Target: HPt domain-containing protein (possibly one domain of it), numbered from 1 along the chain shown: MQHRPTPSEPLWAAACGEHLDPEVIASLVDLGGEDEPDLIVELIDLFFEDADVRILDLENAFKAHDWDQVVRVAHTLKGASGTIGAIRLSEACKAVEMEARDGGLTSESLDRAIESHLSAQFSLVCLRAQLTGLDGGHQQRTA
Starting binder, a nanobody, also numbered sequentially from 1: QVQLQESGGGLVQPGGSLRLSCAASGTISSLLLAGWYRQAPGKERELVASIILGIRPRYAESVEGRFTISRDNVKNTLYLQMNSLKPEDTAMYYCRDRRTRSWGQGTQVTVSS

Predicted structure:
Amino acid sequence: MQHRPTPSEPLWAAACGEHLDPEVIASLVDLGGEDEPDLIVELIDLFFEDADVRILDLENAFKAHDWDQVVRVAHTLKGASGTIGAIRLSEACKAVEMEARDGGLTSESLDRAIESHLSAQFSLVCLRAQLTGLDGGHQQRTA
Amino acid sequence: QVQLQESGGGLVQPGGSLRLSCAASGTISSLLLAGWYRQAPGKERELVASIILGIRPRYAESVEGRFTISRDNVKNTLYLQMNSLKPEDTAMYYCRDRRTRSWGQGTQVTVSS
């Protein structure tokens, strides 16, 4: 009977804050099961790498007035962020996508997506640490 | 609600190739956490290939080196390129969005001389 919250479970739930959907995170933890026990951590790590690249692509496309590219990149980042449960980021990317389609995208909306990405990143770093049980210097032997 | 539609199945001779497609429609399926499964007559459905965030593919041992999973970000479409097909690959092939746990209707692949 391990339904009771453990220190790790309450901490990862708190790490979600308003930037991560805890039901999505719980579903991803469950999805890995015994066959893929580190799936959620791998997903977080891949998301970091992918999202950083896409934010740069978004900024470059915006500066180049390549609105079709902005739509494509924002759509992709919206999907990736939704998959990981980064709900604020997903909403910000949706706004960027829609505004780029309508020809009304502002730097303010782009800035909100960038800020939401940084906030999601911070929350995911905290979540990752809780999920791995890693406390940095708690290892029995040090390097 | 997510709807997944597979296509590209058919009858092929051993050693032949097919490419399956899975188009997602409806709400918010990104197919970023997705996979292909297959079910042969009288057998349980099994994972054939999966992809994580459109980046990291994984394959069942029985298809490694012969099948390639990929995803088109723009079309929101998942692909399975199947080369060097064998009679053992005969099955109904299903696309799954693992995040939403949605299934497609399936497309039949038959490898027979």

Every structure and every effect described here is computed, not measured: each verdict rests on how a structure prediction model scored the interface, and real binding remains unknown.

**Variant 1: I28S**

The first change replaced I28, in the binder's CDR1, with serine. The starting design had no trustworthy predicted pose, so what I28 touched, if anything, could not be said.

The variant was favored by the calculation and became the template. In its predicted pose, S28 had no lasting contact with the target. Any benefit was therefore probably indirect. One possible reason is that a small polar serine sits more comfortably than a greasy isoleucine at a position that doesn't bury itself against the target.

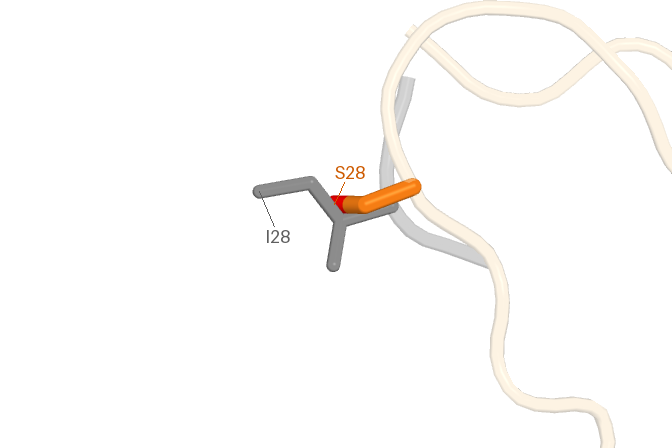
Close-up of I28S, with the old side chain in gray and the new one in orange; target residues would be blue, but none is close enough to be drawn. The close-ups each come from a single predicted structure, whose polar contacts are dashed; some don't hold up in repeat predictions, and the text doesn't count them.

**Variant 2: L53F and R99Y**

Two changes came together. L53, in CDR2, lay in a greasy patch of the target made by L43, L46, F47, A80 and the carbon part of T83. R99, in CDR3, rested against T83. Phenylalanine replaced the first and tyrosine the second.

The pair was predicted to bind more weakly than the template, which stayed as it was. The model offered no reliable pose for the variant, so its new contacts can't be read. Both new side chains are aromatic rings, and one or both may have fitted poorly where leucine and arginine had been accommodated. The test can't say which change did the harm.

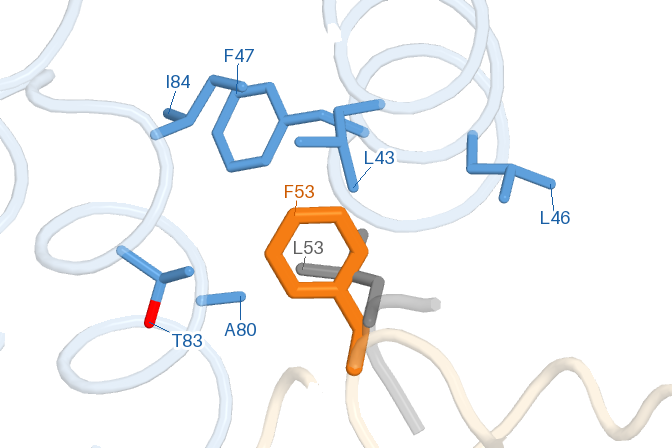
Close-up of L53F, with target residues L43, L46, F47, A80, T83 and I84 drawn.

**Variant 3: I52A and R96T**

Here I52, in CDR2, was cut back to alanine, and R96, in CDR3, became threonine. I52 had been packed against L39, L43, L46 and the E42 side chain of the target. R96 had no lasting contact with it.

This variant underperformed badly in silico, and the template was kept. No dependable pose came with it. The likelier culprit is alanine, which is too small to fill the space isoleucine had occupied among those leucines, but R96T was never tried alone and can't be cleared.

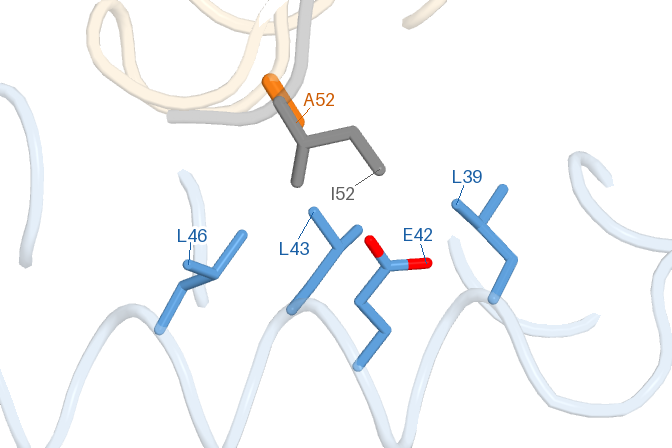
Close-up of I52A, with target residues L39, E42, L43 and L46 drawn.

**Variant 4: R56W**

R56, in CDR2, did two jobs in the template: its positive charge paired with the target's E42, and its chain lay against L46. The change put tryptophan there.

The variant was strongly disfavored by the calculation, so R56 stayed. The model lost confidence in how the two proteins met. Tryptophan can offer greasy surface to L46, but it has no charge with which to answer E42, and that loss is the simplest explanation.

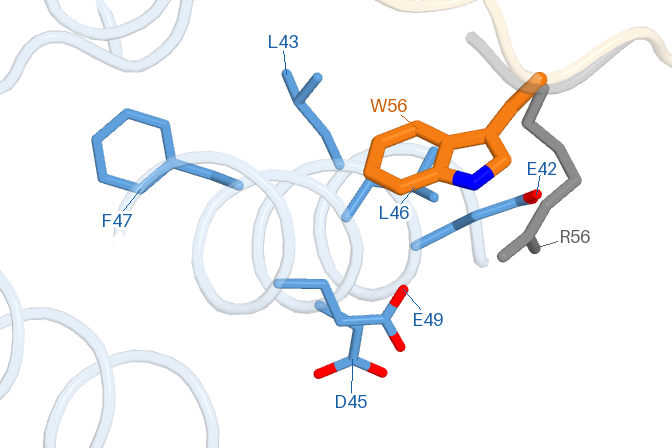
Close-up of R56W, laid onto the earlier design's pose, with target residues E42, L43, D45, L46, F47 and E49 drawn.

**Variant 5: R98I**

R98, in CDR3, formed a salt bridge with E36, which sits in a loop of the target. Isoleucine took its place.

By the model, the variant was far less likely to bind, and the template was unchanged. Its pose was too uncertain to yield contacts. Isoleucine is uncharged and can't pair with E36, which probably accounts for much of the drop.

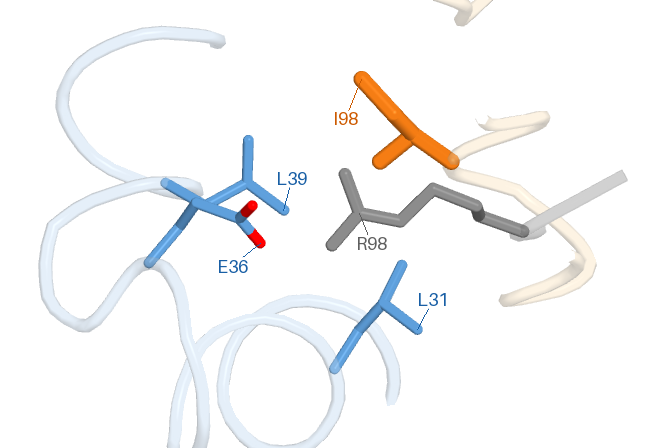
Close-up of R98I, with target residues L31, E36 and L39 drawn.

**Variant 6: R56Q and R101L**

This variant altered two arginines at once. R56 was again the partner of E42 and the neighbor of L46, and it became glutamine. R101, in CDR3, made a salt bridge with the target's D30 and hydrogen bonds to both the side chain and the backbone of S27. It became leucine.

The double change was predicted to bind more weakly, and neither half was carried forward. No clear pose emerged. Both replacements gave up a positive charge facing a target acid, and leucine's side chain can't hydrogen bond either. How the loss divides between the two positions is unknown.

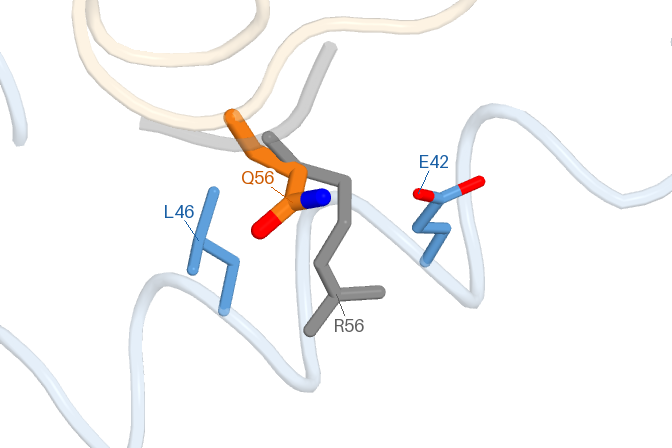
Close-up of R56Q, with target residues E42 and L46 drawn.

**Variant 7: R58K**

R58, in CDR2, reached two target acids, forming salt bridges with E36 and E42. The change to lysine kept the positive charge but altered the group that carries it.

The variant outperformed the template in silico and replaced it. K58 formed salt bridges with the same two glutamates. The contacts show why lysine was tolerated, since the charge pairing survived, but not why it scored better than arginine.

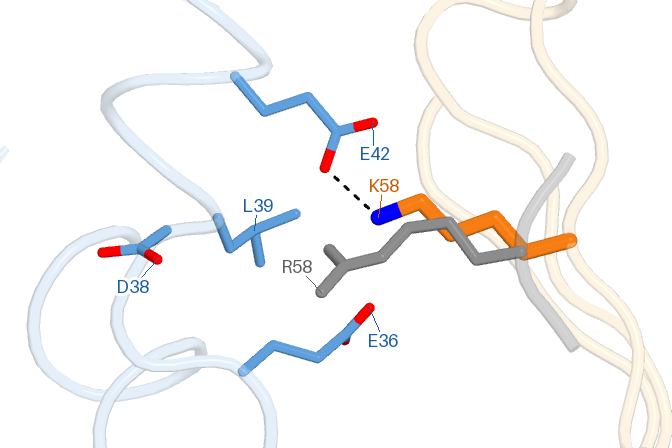
Close-up of R58K, with target residues E36, D38, L39 and E42 drawn.

**Variant 8: R98I, on the new template**

The change from variant 5 was repeated, now with K58 in the background. In this template R98 still paired with E36, and it also lay against the target's L31.

Again the calculation strongly disfavored isoleucine, and R98 was retained. The pose was once more unreliable. Isoleucine could in principle have kept some greasy contact with L31, so the repeated failure suggests that the charge facing E36 matters more here.

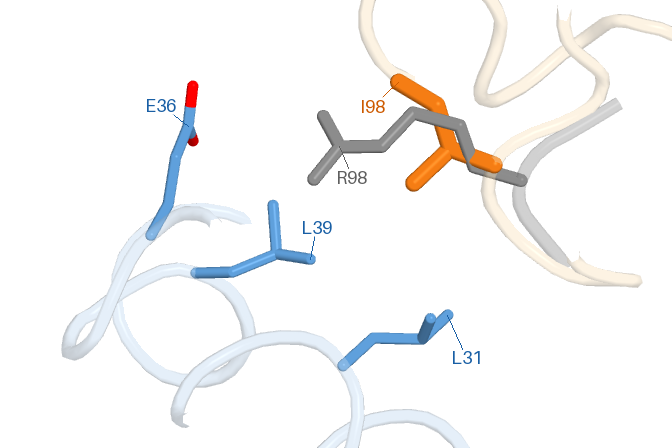
Close-up of R98I, with target residues L31, E36 and L39 drawn.

**Variant 9: L32R and K58Y**

L32, in CDR1, was nestled against G79 of the target, and it became arginine. K58, still bridging to E36 and E42, became tyrosine.

The combination was predicted to bind much more weakly, and the template stood. The model couldn't place the variant with any assurance. One change put a long charged chain where a greasy one had packed, and the other removed a charge that faced two acids. Either could have hurt, and the result doesn't separate them.

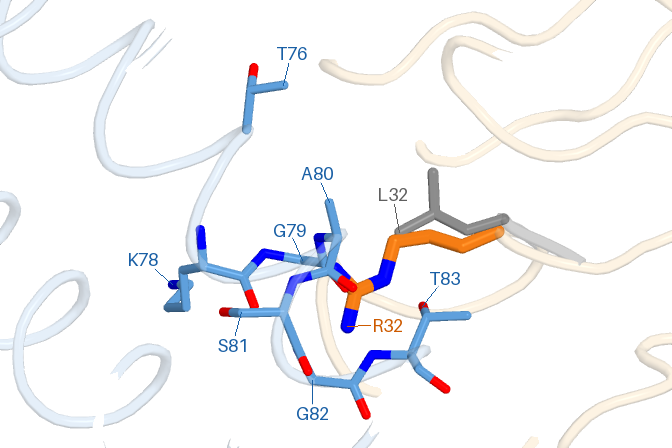
Close-up of L32R, laid onto the earlier design's pose, with target residues T76, K78, G79, A80, S81, G82 and T83 drawn.

**Variant 10: R56G**

R56 was tested again, this time with glycine, which has no side chain at all. The arginine was still paired with E42 and resting on L46.

This variant fell far behind the template in silico, and R56 was kept. There was no credible pose to inspect. Glycine can supply neither the charge for E42 nor the bulk for L46, and it may also loosen the loop.

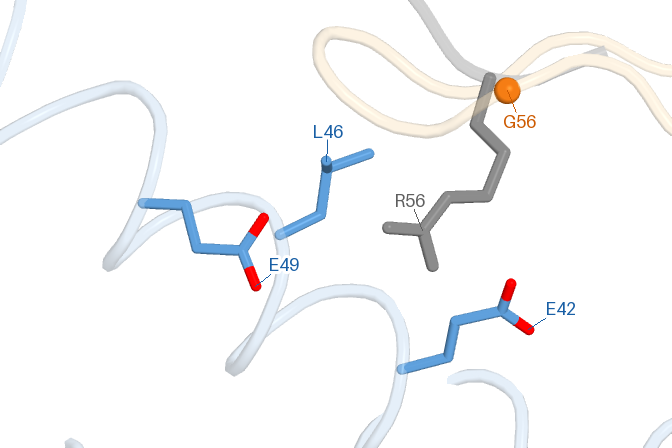
Close-up of R56G, laid onto the earlier design's pose, with target residues E42, L46 and E49 drawn.

**Variant 11: S28V**

This change returned to position 28 in CDR1, where S28 had no lasting contact with the target. Valine made the position greasy again.

The calculation disfavored it, and serine stayed. This time there was a pose to read. V28 gained no lasting contact of its own, while R56, in CDR2, switched its salt bridge from E42 to E49. As with the original isoleucine, a greasy side chain that found nothing to pack against brought no predicted benefit.

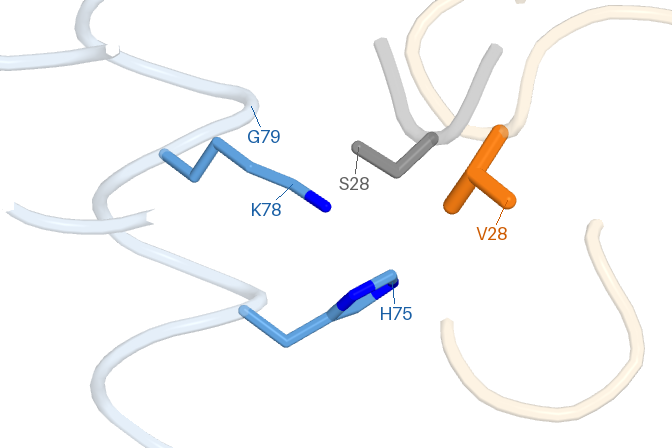
Close-up of S28V, with target residues H75, K78 and G79 drawn.

**Variant 12: L33Y**

L33, in CDR1, only grazed the target, near L28, L31, L39 and T83. Tyrosine replaced it, adding a ring and a hydroxyl.

The variant was judged far less likely to bind by the model, and L33 remained. Its pose could not be trusted. The contacts of L33 were light but mostly with greasy residues, so a bulkier, more polar side chain may simply not have fitted among them.

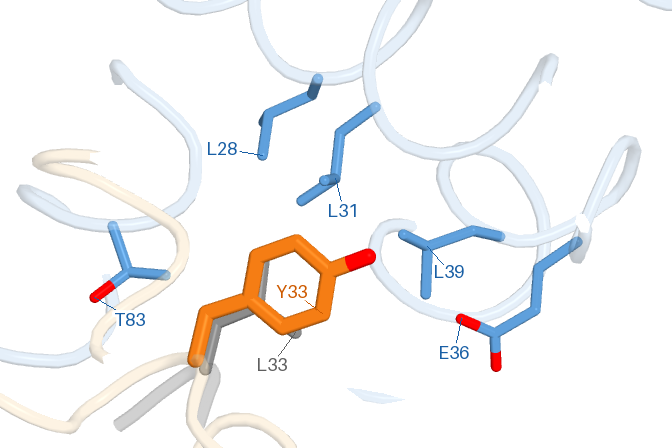
Close-up of L33Y, laid onto the earlier design's pose, with target residues L28, L31, E36, L39 and T83 drawn.

**Variant 13: S29M**

S29, also in CDR1, had no lasting contact with the target. The change gave it methionine's long, flexible, greasy side chain.

The calculation came down heavily against it, and the template was unchanged. With no firm pose for the variant and no contact to lose, the contacts don't explain the size of the drop.

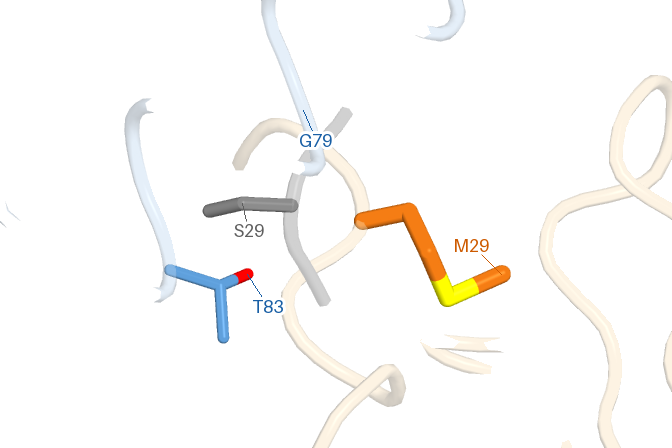
Close-up of S29M, laid onto the earlier design's pose, with target residues G79 and T83 drawn.

**Variant 14: I52L**

Position 52 in CDR2 came up again. I52 was packed against E42, L43 and L46, and it was exchanged for leucine, a side chain of the same size but different shape.

The variant was predicted to bind more tightly and became the template. L52 lay against L39, E42 and L43. Elsewhere, L53 lost its contact with A80, and K58 lost its salt bridge with E36. The contact list alone wouldn't have foretold a gain, but leucine's shape may suit this greasy pocket better.

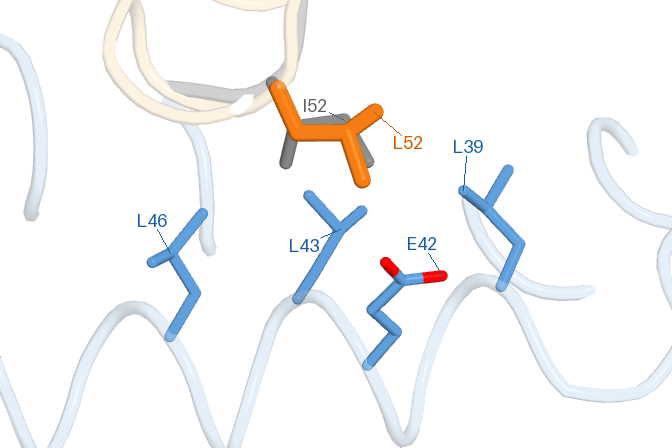
Close-up of I52L, with target residues L39, E42, L43 and L46 drawn.

**Variant 15: L32V**

L32, the CDR1 residue packed against G79, was shortened to valine.

Small as the change was, the variant underperformed by a wide margin in silico, and L32 was retained. V32 now touched T83 instead of G79, and R98 no longer lay against L31. The shorter side chain probably couldn't reach the same spot.

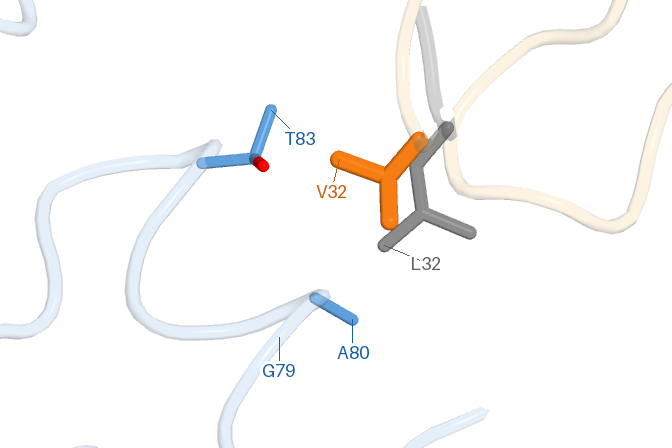
Close-up of L32V, with target residues G79, A80 and T83 drawn.

**Variant 16: L52W**

The newly installed L52, packed against L39, E42 and L43, was swapped for tryptophan, the largest side chain.

The variant was strongly disfavored by the calculation, and leucine stayed. W52 still packed against L39 and L43, but R56 lost both its salt bridge with E42 and its contact with L46. L33 moved from L31 to T83. Tryptophan's bulk probably disturbed its neighbors more than its own packing repaid.

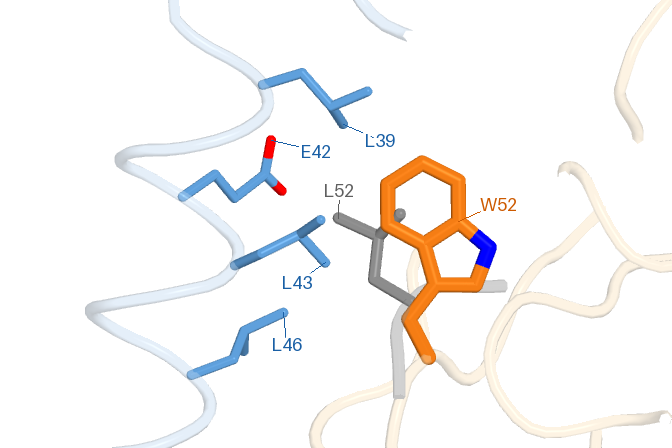
Close-up of L52W, with target residues L39, E42, L43 and L46 drawn.

**Variant 17: S30N and R99E**

Two changes were made together. S30, in CDR1, came only lightly near T83 and became asparagine. R99, in CDR3, lay against V24 and T83 and became glutamate, reversing its charge.

The pair was favored by the calculation, and both changes entered the template. N30 lightly touched G79 and T83. E99 stayed against T83 and gained a hydrogen bond to it, while the contact with V24 was gone. That new bond may have helped, but the two changes were never separated, so neither can claim the gain.

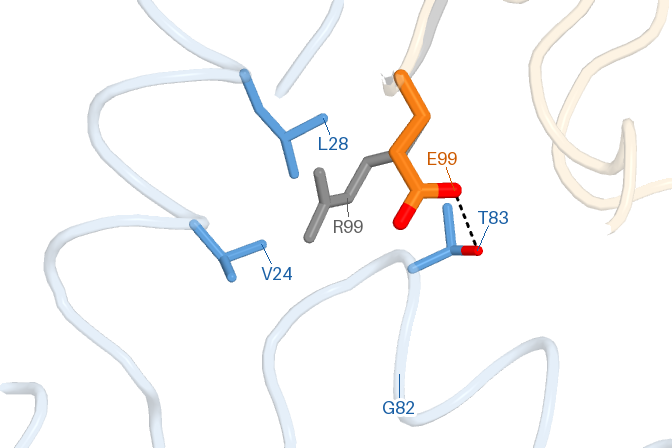
Close-up of R99E, with target residues V24, L28, G82 and T83 drawn.

**The final design**

The last template was also the best design overall. It carries I28S, S30N, I52L, R58K and R99E, and it is predicted to bind far more tightly than the starting design. Its modelled interface earned moderate confidence, so the contacts deserve some caution.

Final binder: QVQLQESGGGLVQPGGSLRLSCAASGTSSNLLLAGWYRQAPGKERELVASILLGIRPKYAESVEGRFTISRDNVKNTLYLQMNSLKPEDTAMYYCRDRETRSWGQGTQVTVSS

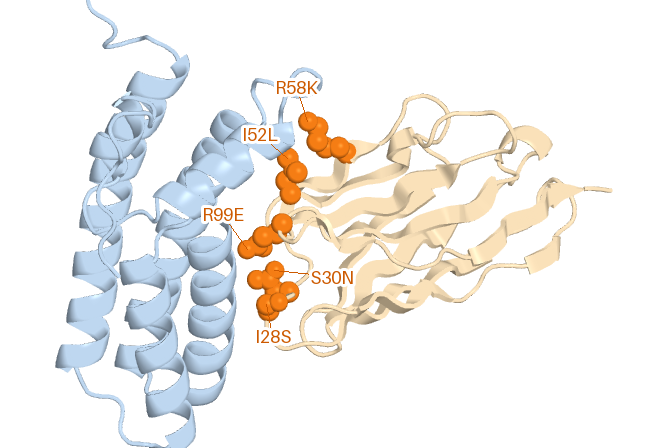
The whole final complex, with the target in pale blue, the binder in pale orange, and the side chains that differ from the start shown as orange spheres.

**What this target wants from a binder**

The predictions favor a greasy center ringed by positive charge. In the final model, L52 and L53 in CDR2 cover the patch formed by L39, L43, L46 and F47, while L32 and L33 in CDR1 pack against G79, L31 and L43. Size and shape seem to matter. At 52, leucine was preferred to isoleucine, and tryptophan did far worse; alanine also failed, though alongside another change. At 32, even valine was a large step down. At 33, tyrosine was disfavored. Phenylalanine at 53 was tried only in a losing pair, so the case for leucine there is softer.

Around that center, the target's acids call for basic side chains. R56 faces E42, and neither tryptophan nor glycine could stand in for it; glutamine also lost, in a pair. R98 faces E36, and isoleucine failed there twice. K58 also pairs with E42. Lysine was preferred to arginine at 58, while tyrosine there was part of a losing pair. R101 bonds with D30 and S27 and looks worth keeping, although its only test was shared with a change at R56.

Position 99 is different. It sits by T83, and glutamate there belonged to a winning pair, so a positive charge doesn't appear to be required.

The CDR1 positions with little or no contact still need care. At 28, serine was preferred to both isoleucine and valine, and at 29 methionine was strongly disfavored. Asparagine at 30 is acceptable on present evidence, but its own contribution is unknown. For this target, the predictions favor keeping the basic residues that face acids, fitting the greasy pocket with leucine rather than the largest ring, and not adding greasy side chains where they have nothing to pack against.